The target is the biofilm development protein YmgB/AriR from Serratia.

Target sequence: MRHSIRQTAKEISEYFNTSDAETRQHAPTLTALVSEMVQDGQPVSNKTLVARLVHKLELESDERQLHNYRLVLEHLLIKNADAAGQ

Starting nanobody, numbered sequentially along the chain: QVQLVESGGGLVQAGGSLRLSCAASGYSISDFLMGWFRQAPGKEREGVAAMLPKSGRTLYADSVKGRFTISRDKGKNTVYLQMDSLKPEDTATYYCAALDVYSSLDEFAHWGQGTQVTVSS

The two are predicted to dock like this:
């Protein structure tokens, strides 16, 4: 059963409420990714977002979207390095 | 048991060139997104270049595009960063990173120890 629009909005809101300001600047790209993952029934986390971003980067042909995906991926990788005490 | 060892850093004058190497062990670089990041004192770490595992597509930060080139040698299990037309603003510690999206959930990015690049005017 697919997630409702209200449930998808709640999951996106929860992600941004727990995210820092730099993560929020990528909101349009992250919103689209989260919506896809929710529709696919995938759990949403930084790790699953990174996996999906790598997949998108392999397949995407639009230069603007490649730029957006790259910046979001860079941010998530740096965030994970900080969390691991690097 | 993934290990990444950077080398090739040093002191170079502006306009010069350096080539950084990142030797990987414990896995094949063809299975990972390989990338270079840098961090200057007092600044946040930033992405410089990346190579996607399946396509080999390269990605660059705007600040280095046209001057830096990422490449790999699968036989040596090594990733390179050729840095040309170096500027003082490129001074930083450079880190190699490997992203494993398909394995351990505790740590999916592996980082090398870093190699210093200093560009003097």
């Amino acid at each position: 059963m697919r997630h409702s629009i209200r449930q998808t909005a709640k999951e996106i809101s929860e992600y941004f409420n727990t995210s820092d300001a730099e993560t929020r600047q990528h909101a349009p790209t992250l919103t689209a990714l989260v919506s896809e993952m929710v529709q696919d029934g995938q759990p949403v986390s930084n790790k699953t977002l990174v996996a999906r971003l790598v997949h998108k980067l392999e397949l995407e042909s639009d230069e603007r979207q490649l730029h957006n995906y790259r910046l979001v991926l860079e941010h998530l990788l740096i965030k994970n390095a900080d969390a691991a005490g690097q | 048991q993934v290990q990444l060892v950077e080398s090739g850093g040093g002191l170079v004058q502006a306009g010069g060139s350096l080539r950084l190497s990142c030797a990987a062990s414990g896995y094949s670089i063809s299975d990972f997104l390989m990338g270079w990041f840098r961090q200057a004192p007092g600044k946040e770490r930033e992405g410089v270049a990346a190579m996607l595992p399946k396509s080999g597509r390269t990605l660059y930060a705007d600040s280095v595009k046209g001057r830096f080139t990422i490449s790999r040698d699968k036989g040596k299990n090594t990733v390179y960063l050729q840095m040309d037309s170096l500027k003082p603003e490129d001074t930083a510690t450079y880190y190699c990173a490997a992203l494993d999206v398909y394995s351990s959930l505790d740590e999916f990015a592996h980082w090398g120890q870093g190699t210093q690049v200093t560009v003097s005017s």

All structures and binding outcomes here are predictions from modelled interfaces, not measurements.

## Variant 1

With F32Y, the nanobody's predicted affinity was neither raised nor lowered. Neither side chain at this CDR1 position made a lasting contact with the target, so the added hydroxyl probably had nothing to act on. The starting design remained the parent.

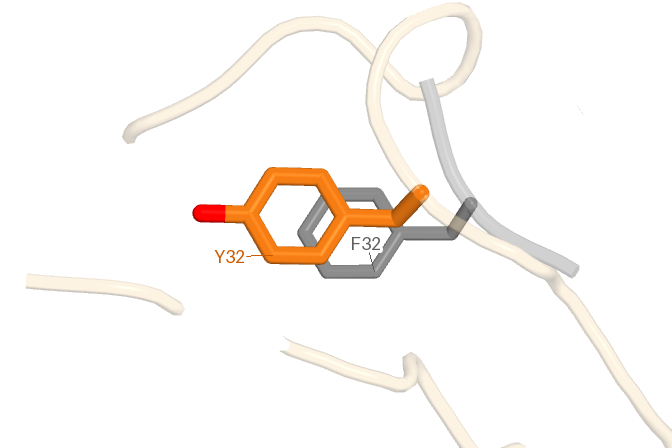
F32Y with no target residue near enough to draw; close-ups show the old side chain in gray, the new one in orange and target residues in blue. Here and below, any dashes link polar atoms that lie close in one sampled model; the text counts only contacts that most of the models share.

## Variant 2

L33Y/L52K/L99M seemed to hurt predicted binding and was dropped. In the parent, CDR1's L33 lay against target V54, CDR2's L52 against target L57 and E58, and CDR3's L99 against target V50 and L77. The variant could not be placed reliably. A lysine in this largely hydrophobic contact is a plausible cause, but the mutations were not separated.

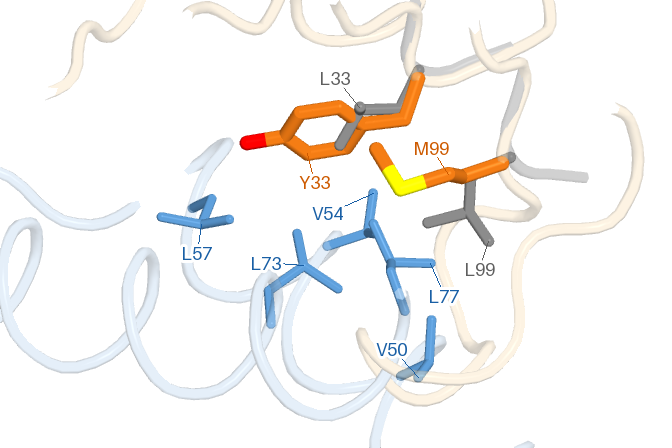
L33Y and L99M overlaid on the parent's pose, with target V50, V54, L57, L73 and L77.

## Variant 3

The bottom line on L52D/P53Y/F108Y was poorer predicted binding, and the parent stayed. Besides replacing L52, it altered CDR2's P53, which only grazed target E58, and CDR3's F108, which rested on target K47, V50 and N80. No dependable pose emerged. Aspartate might repel E58, and losing proline might reshape the loop, but no single mutation can be blamed.

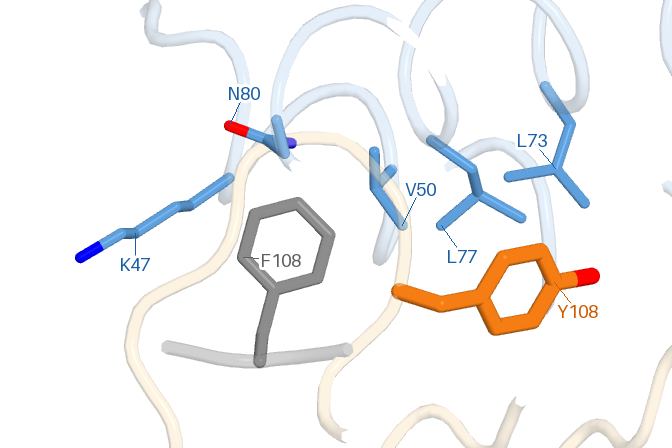
F108Y overlaid on the parent's pose, with target K47, V50, L73, L77 and N80.

## Variant 4

For L52R, the predicted outcome was a loss of affinity, so it was discarded. The leucine had covered target L57 and E58, whereas the arginine variant had no convincing pose. Arginine might look like a natural partner for E58, but the result suggests that nonpolar contact here mattered more than an opposite charge.

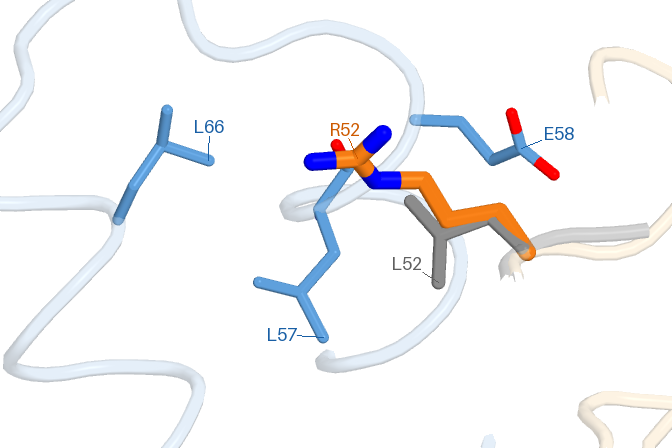
L52R overlaid on the parent's pose, with target L57, E58 and L66.

## Variant 5

With L59Q, the modelled hold on the target was essentially unchanged. This CDR2 residue traded contact with target L57 for contact with target R70. Nearby, binder R57 gained a hydrogen bond to the backbone of target E58 but came away from target L66. The gains and losses may have cancelled, and the mutation was not kept.

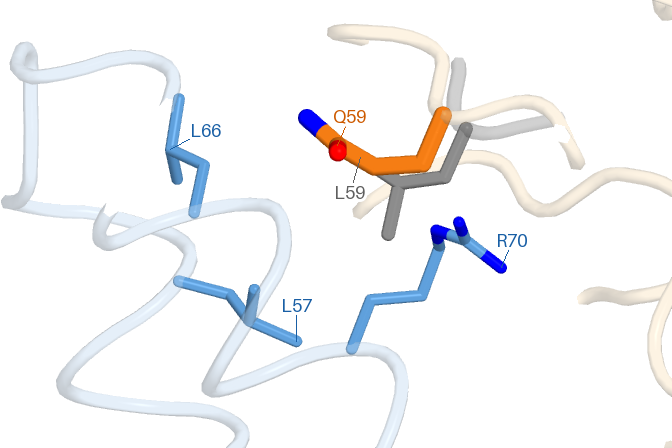
L59Q with target L57, L66 and R70.

## Variant 6

V101T raised the predicted affinity and gave a new parent. In CDR3, valine had touched target A51 and V54, while threonine kept only A51. Threonine has much the same shape with a hydroxyl replacing a methyl, which could suit a partly exposed spot. No new hydrogen bond appeared, though, and the contacts do not explain the gain.

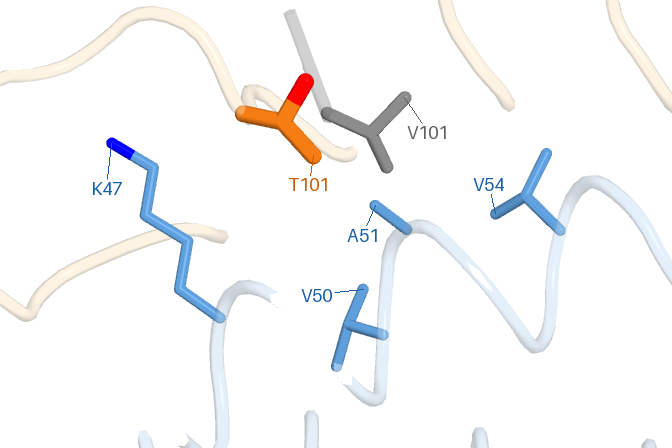
V101T with target K47, V50, A51 and V54.

## Variant 7

L33F/L52Y/L105I seemed to help predicted binding, and all three mutations were carried forward. The parent's L33 only brushed target V54 and L73, but F33 sat firmly against target L73 and L77. Y52 preserved the contacts with target L57 and E58. In CDR3, I105 made a hydrogen bond from its backbone to target K47, which the parent's L105 had scarcely reached.

A larger ring filling space over the target's leucines is an attractive explanation, but the credit belongs to the set.

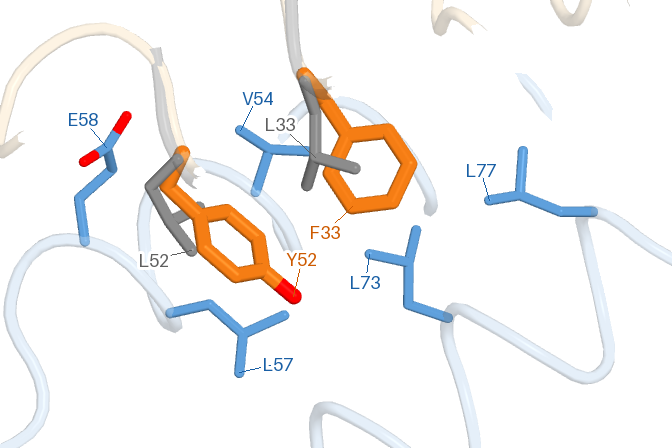
L52Y and L33F with target V54, L57, E58, L73 and L77.

## Variant 8

Y52L/D100E/A109Y left predicted binding about where it was, and the parent was retained. Leucine at 52 met target L57 and E58 just as tyrosine had. In CDR3, E100 was as marginal to target K47 as D100, while Y109 lay on target V50, L77 and N80, the latter two of which alanine had only skimmed.

Binder L59 and T101 picked up target L57 and V54 respectively, but binder F108 lost target N80. Extra contact brought no net benefit, and opposing effects may have been hidden within the set.

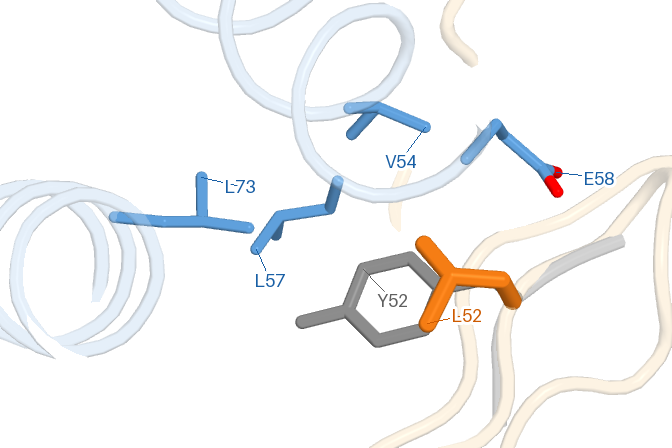
Y52L with target V54, L57, E58 and L73.

## Variant 9

Y52H came with a large predicted loss of affinity and was rejected. Histidine still touched target E58 but no longer target L57, and the pose shifted. The hydrogen bonds to E58 from the backbone of binder K54 and from the backbone and side chain of binder S55 disappeared. The smaller, more polar ring probably covered L57 too poorly to keep CDR2 seated.

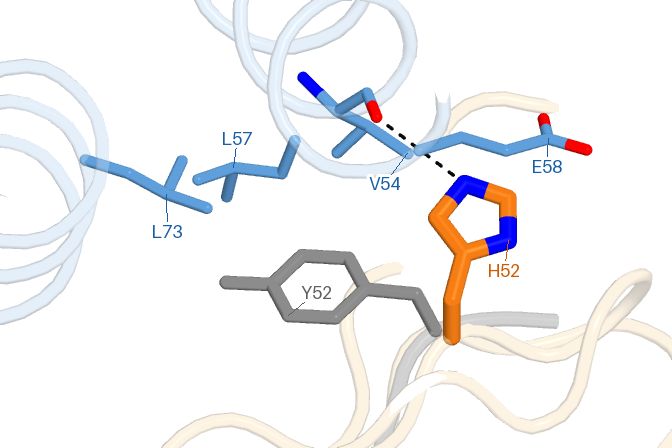
Y52H with target V54, L57, E58 and L73.

## Variant 10

With F108L, the predicted hold on the target tightened, and this variant became the parent. Leucine kept the phenylalanine's contacts with target N46, K47, L77 and N80, gave up target V50, and added a hydrogen bond from its own backbone to N80.

The backbone of binder D106 also bonded to N80, and framework R45 bonded to the backbone of target Q86, although framework F37 lost target L77. The smaller side chain may have let CDR3 settle close enough for its backbone to engage.

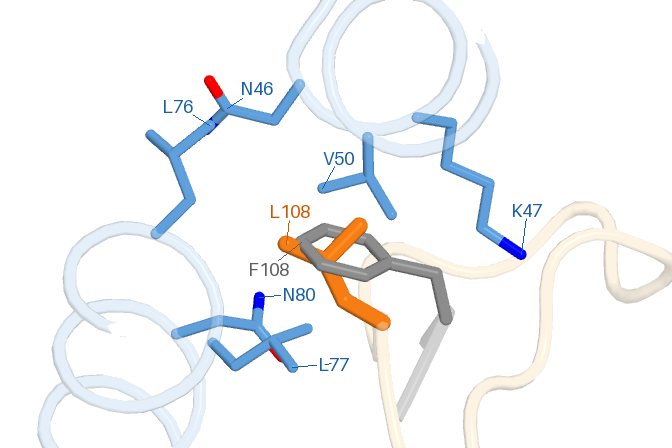
F108L with target N46, K47, V50, L76, L77 and N80.

## Variant 11

L108I lowered the predicted affinity, so leucine stayed. Isoleucine touched target N46, K47 and V50, but lost L77 and N80, including the backbone hydrogen bond. In the framework, F37 regained target L77 while W111 lost target I78. Since the two side chains are isomers, shape probably decided this: branching next to the backbone may have hindered the approach to N80.

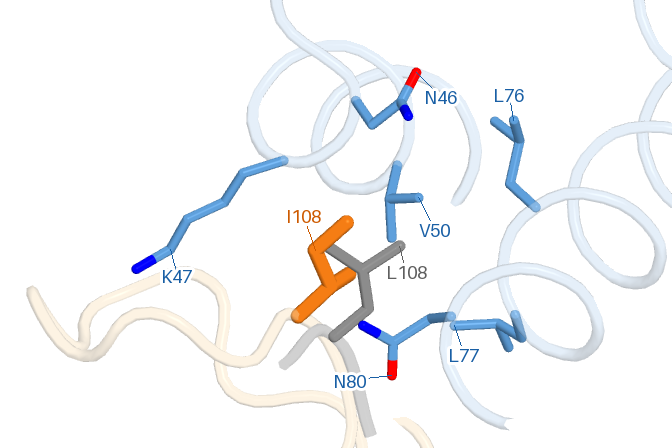
L108I with target N46, K47, V50, L76, L77 and N80.

## Variant 12

F33Q seemed to hurt predicted binding severely and was not kept. F33 had rested on target L73 and L77, and with glutamine the complex could not be modelled with confidence. Leucine side chains offer an amide no hydrogen-bonding partner, so this patch likely needs a nonpolar cover.

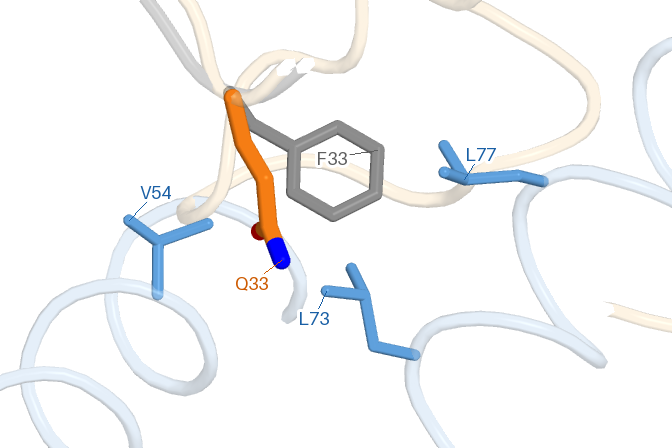
F33Q overlaid on the parent's pose, with target V54, L73 and L77.

## Variant 13

The bottom line on Y52F was poorer predicted binding, and tyrosine stayed. Phenylalanine kept target L57 and E58 and added target V54. Binder F33 gained V54 too but left target L77, binder L59 reached L57, and binder R57 bonded to the backbone of E58. In the framework, R45 lost its bond to target Q86, while E44 moved away from the like-charged target E22.

The tyrosine hydroxyl had shown no hydrogen bond of its own, and leucine had been tolerated here alongside other mutations. The rearrangement may have been costly, but the contacts give no clear reason.

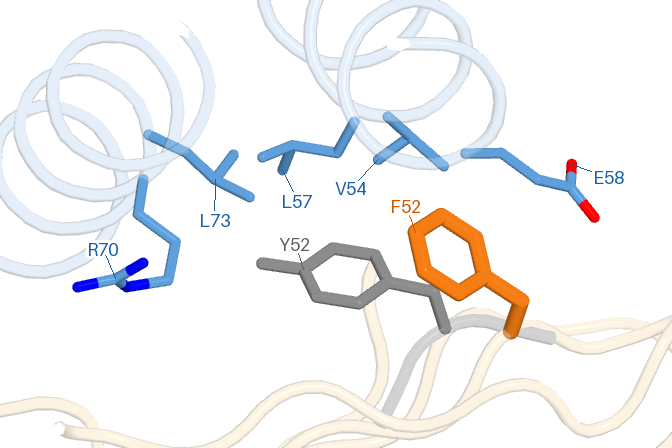
Y52F with target V54, L57, E58, R70 and L73.

## Variant 14

For R57G/S103I/E107G, the prediction was a steep loss of affinity, and the parent stood. CDR2's R57 had hydrogen-bonded to the backbone of target L57 and E60 and leaned on target L66. CDR3's S103 and E107 had bonded to target K47 through their backbones.

The variant found no trustworthy pose. Glycine cannot replace arginine's reach, and the other mutations could have disturbed the shape of CDR3, so the cause is unresolved.

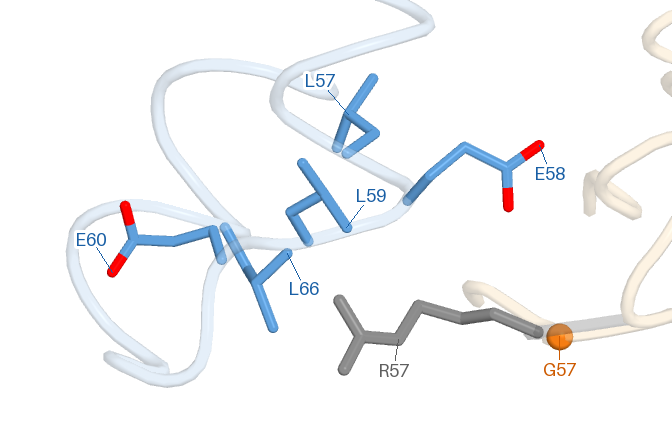
R57G overlaid on the parent's pose, with target L57, E58, L59, E60 and L66.

## Variant 15

With R57V, the modelled hold on the target loosened sharply, so arginine was retained. Valine made no persistent contact, giving up the bonds to the backbone of target L57 and E60 and the contact with target L66. The pose moved, and binder K54 and S55 lost their hydrogen bonds to target E58.

Arginine's long side chain can donate hydrogen bonds to backbone carbonyls where a helix ends, and that probably anchored CDR2. Losing it could also account for the previous variant's result.

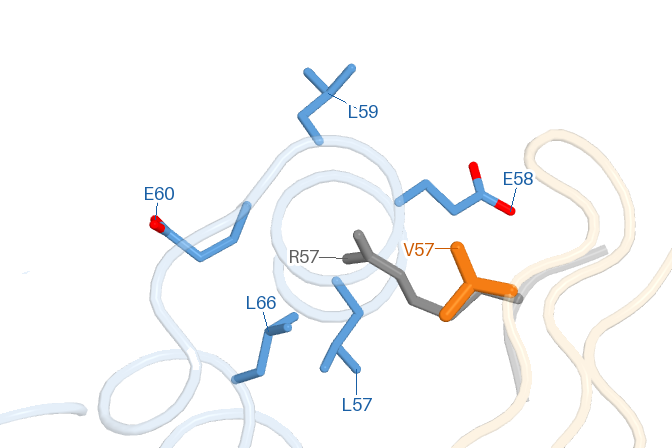
R57V with target L57, E58, L59, E60 and L66.

## Variant 16

Y52E greatly lowered the predicted affinity and was set aside. Tyrosine's contacts with target L57 and E58 gave way to a complex with no reliable placement. Glutamate would both remove the ring from L57 and bring a negative charge beside E58. Since arginine had also fared poorly here, repulsion was probably only part of the problem.

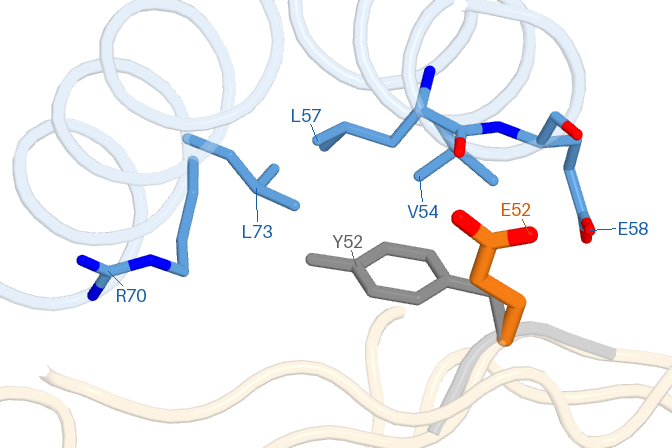
Y52E overlaid on the parent's pose, with target V54, L57, E58, R70 and L73.

## Variant 17

Y52N seemed to hurt predicted binding badly, and the parent was kept. Again, no credible pose replaced the one in which tyrosine lay over target L57 and E58. Asparagine is uncharged, which suggests that a short polar side chain lacks the nonpolar surface this position needs.

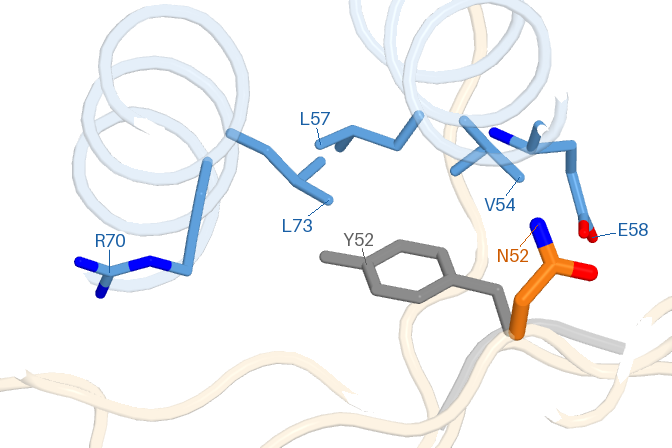
Y52N overlaid on the parent's pose, with target V54, L57, E58, R70 and L73.

## The final design and the target's preferences

The best design was variant 10, carrying L33F/L52Y/V101T/L105I/F108L. It was predicted to bind far better than the starting nanobody, with moderate confidence in the modelled interface.

Final sequence: QVQLVESGGGLVQAGGSLRLSCAASGYSISDFFMGWFRQAPGKEREGVAAMYPKSGRTLYADSVKGRFTISRDKGKNTVYLQMDSLKPEDTATYYCAALDTYSSIDELAHWGQGTQVTVSS

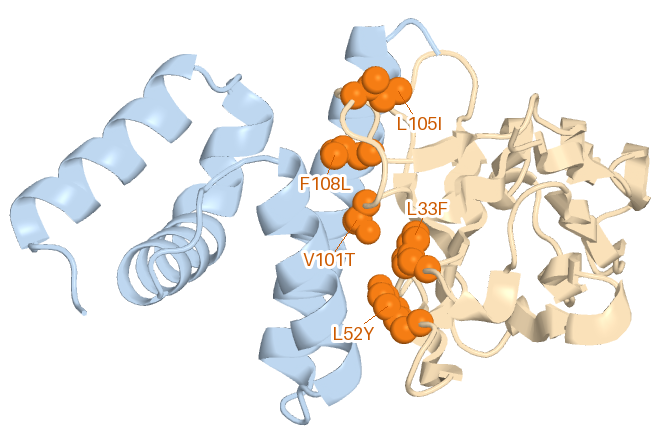
The final complex, with the target in pale blue, the binder in pale orange and side chains that differ from the start as orange spheres.

The predictions favor nonpolar cover for the target's helical face, flanked by hydrogen bonds. At binder position 33, that means phenylalanine over target L73 and L77, and avoiding glutamine. At binder 52, they favor tyrosine over target L57 and E58, with leucine a possible alternative. Phenylalanine did less well there, and arginine, glutamate, histidine and asparagine are all to be avoided.

In the rest of CDR2, they favor keeping the long, hydrogen-bonding R57 against the target backbone at L57 and E60, together with the bonds from binder K54 and S55 to target E58. In CDR3, they favor leucine at 108 over phenylalanine or isoleucine, threonine over valine at 101, and a loop shape that presents its backbone to target K47 and N80. Binder I105 was part of a favorable set but was never tested alone.

Binder L99 on target V50 and framework F37, R45 and W111 around target I78 complete the modelled interface, though their individual worth is unknown. Binder positions 32 and 59 tolerated the mutations tried. Overall, the predictions favor side chains that fit while preserving the CDR2 and CDR3 hydrogen bonds, and simply adding bulk or contacts was no dependable route to higher predicted affinity.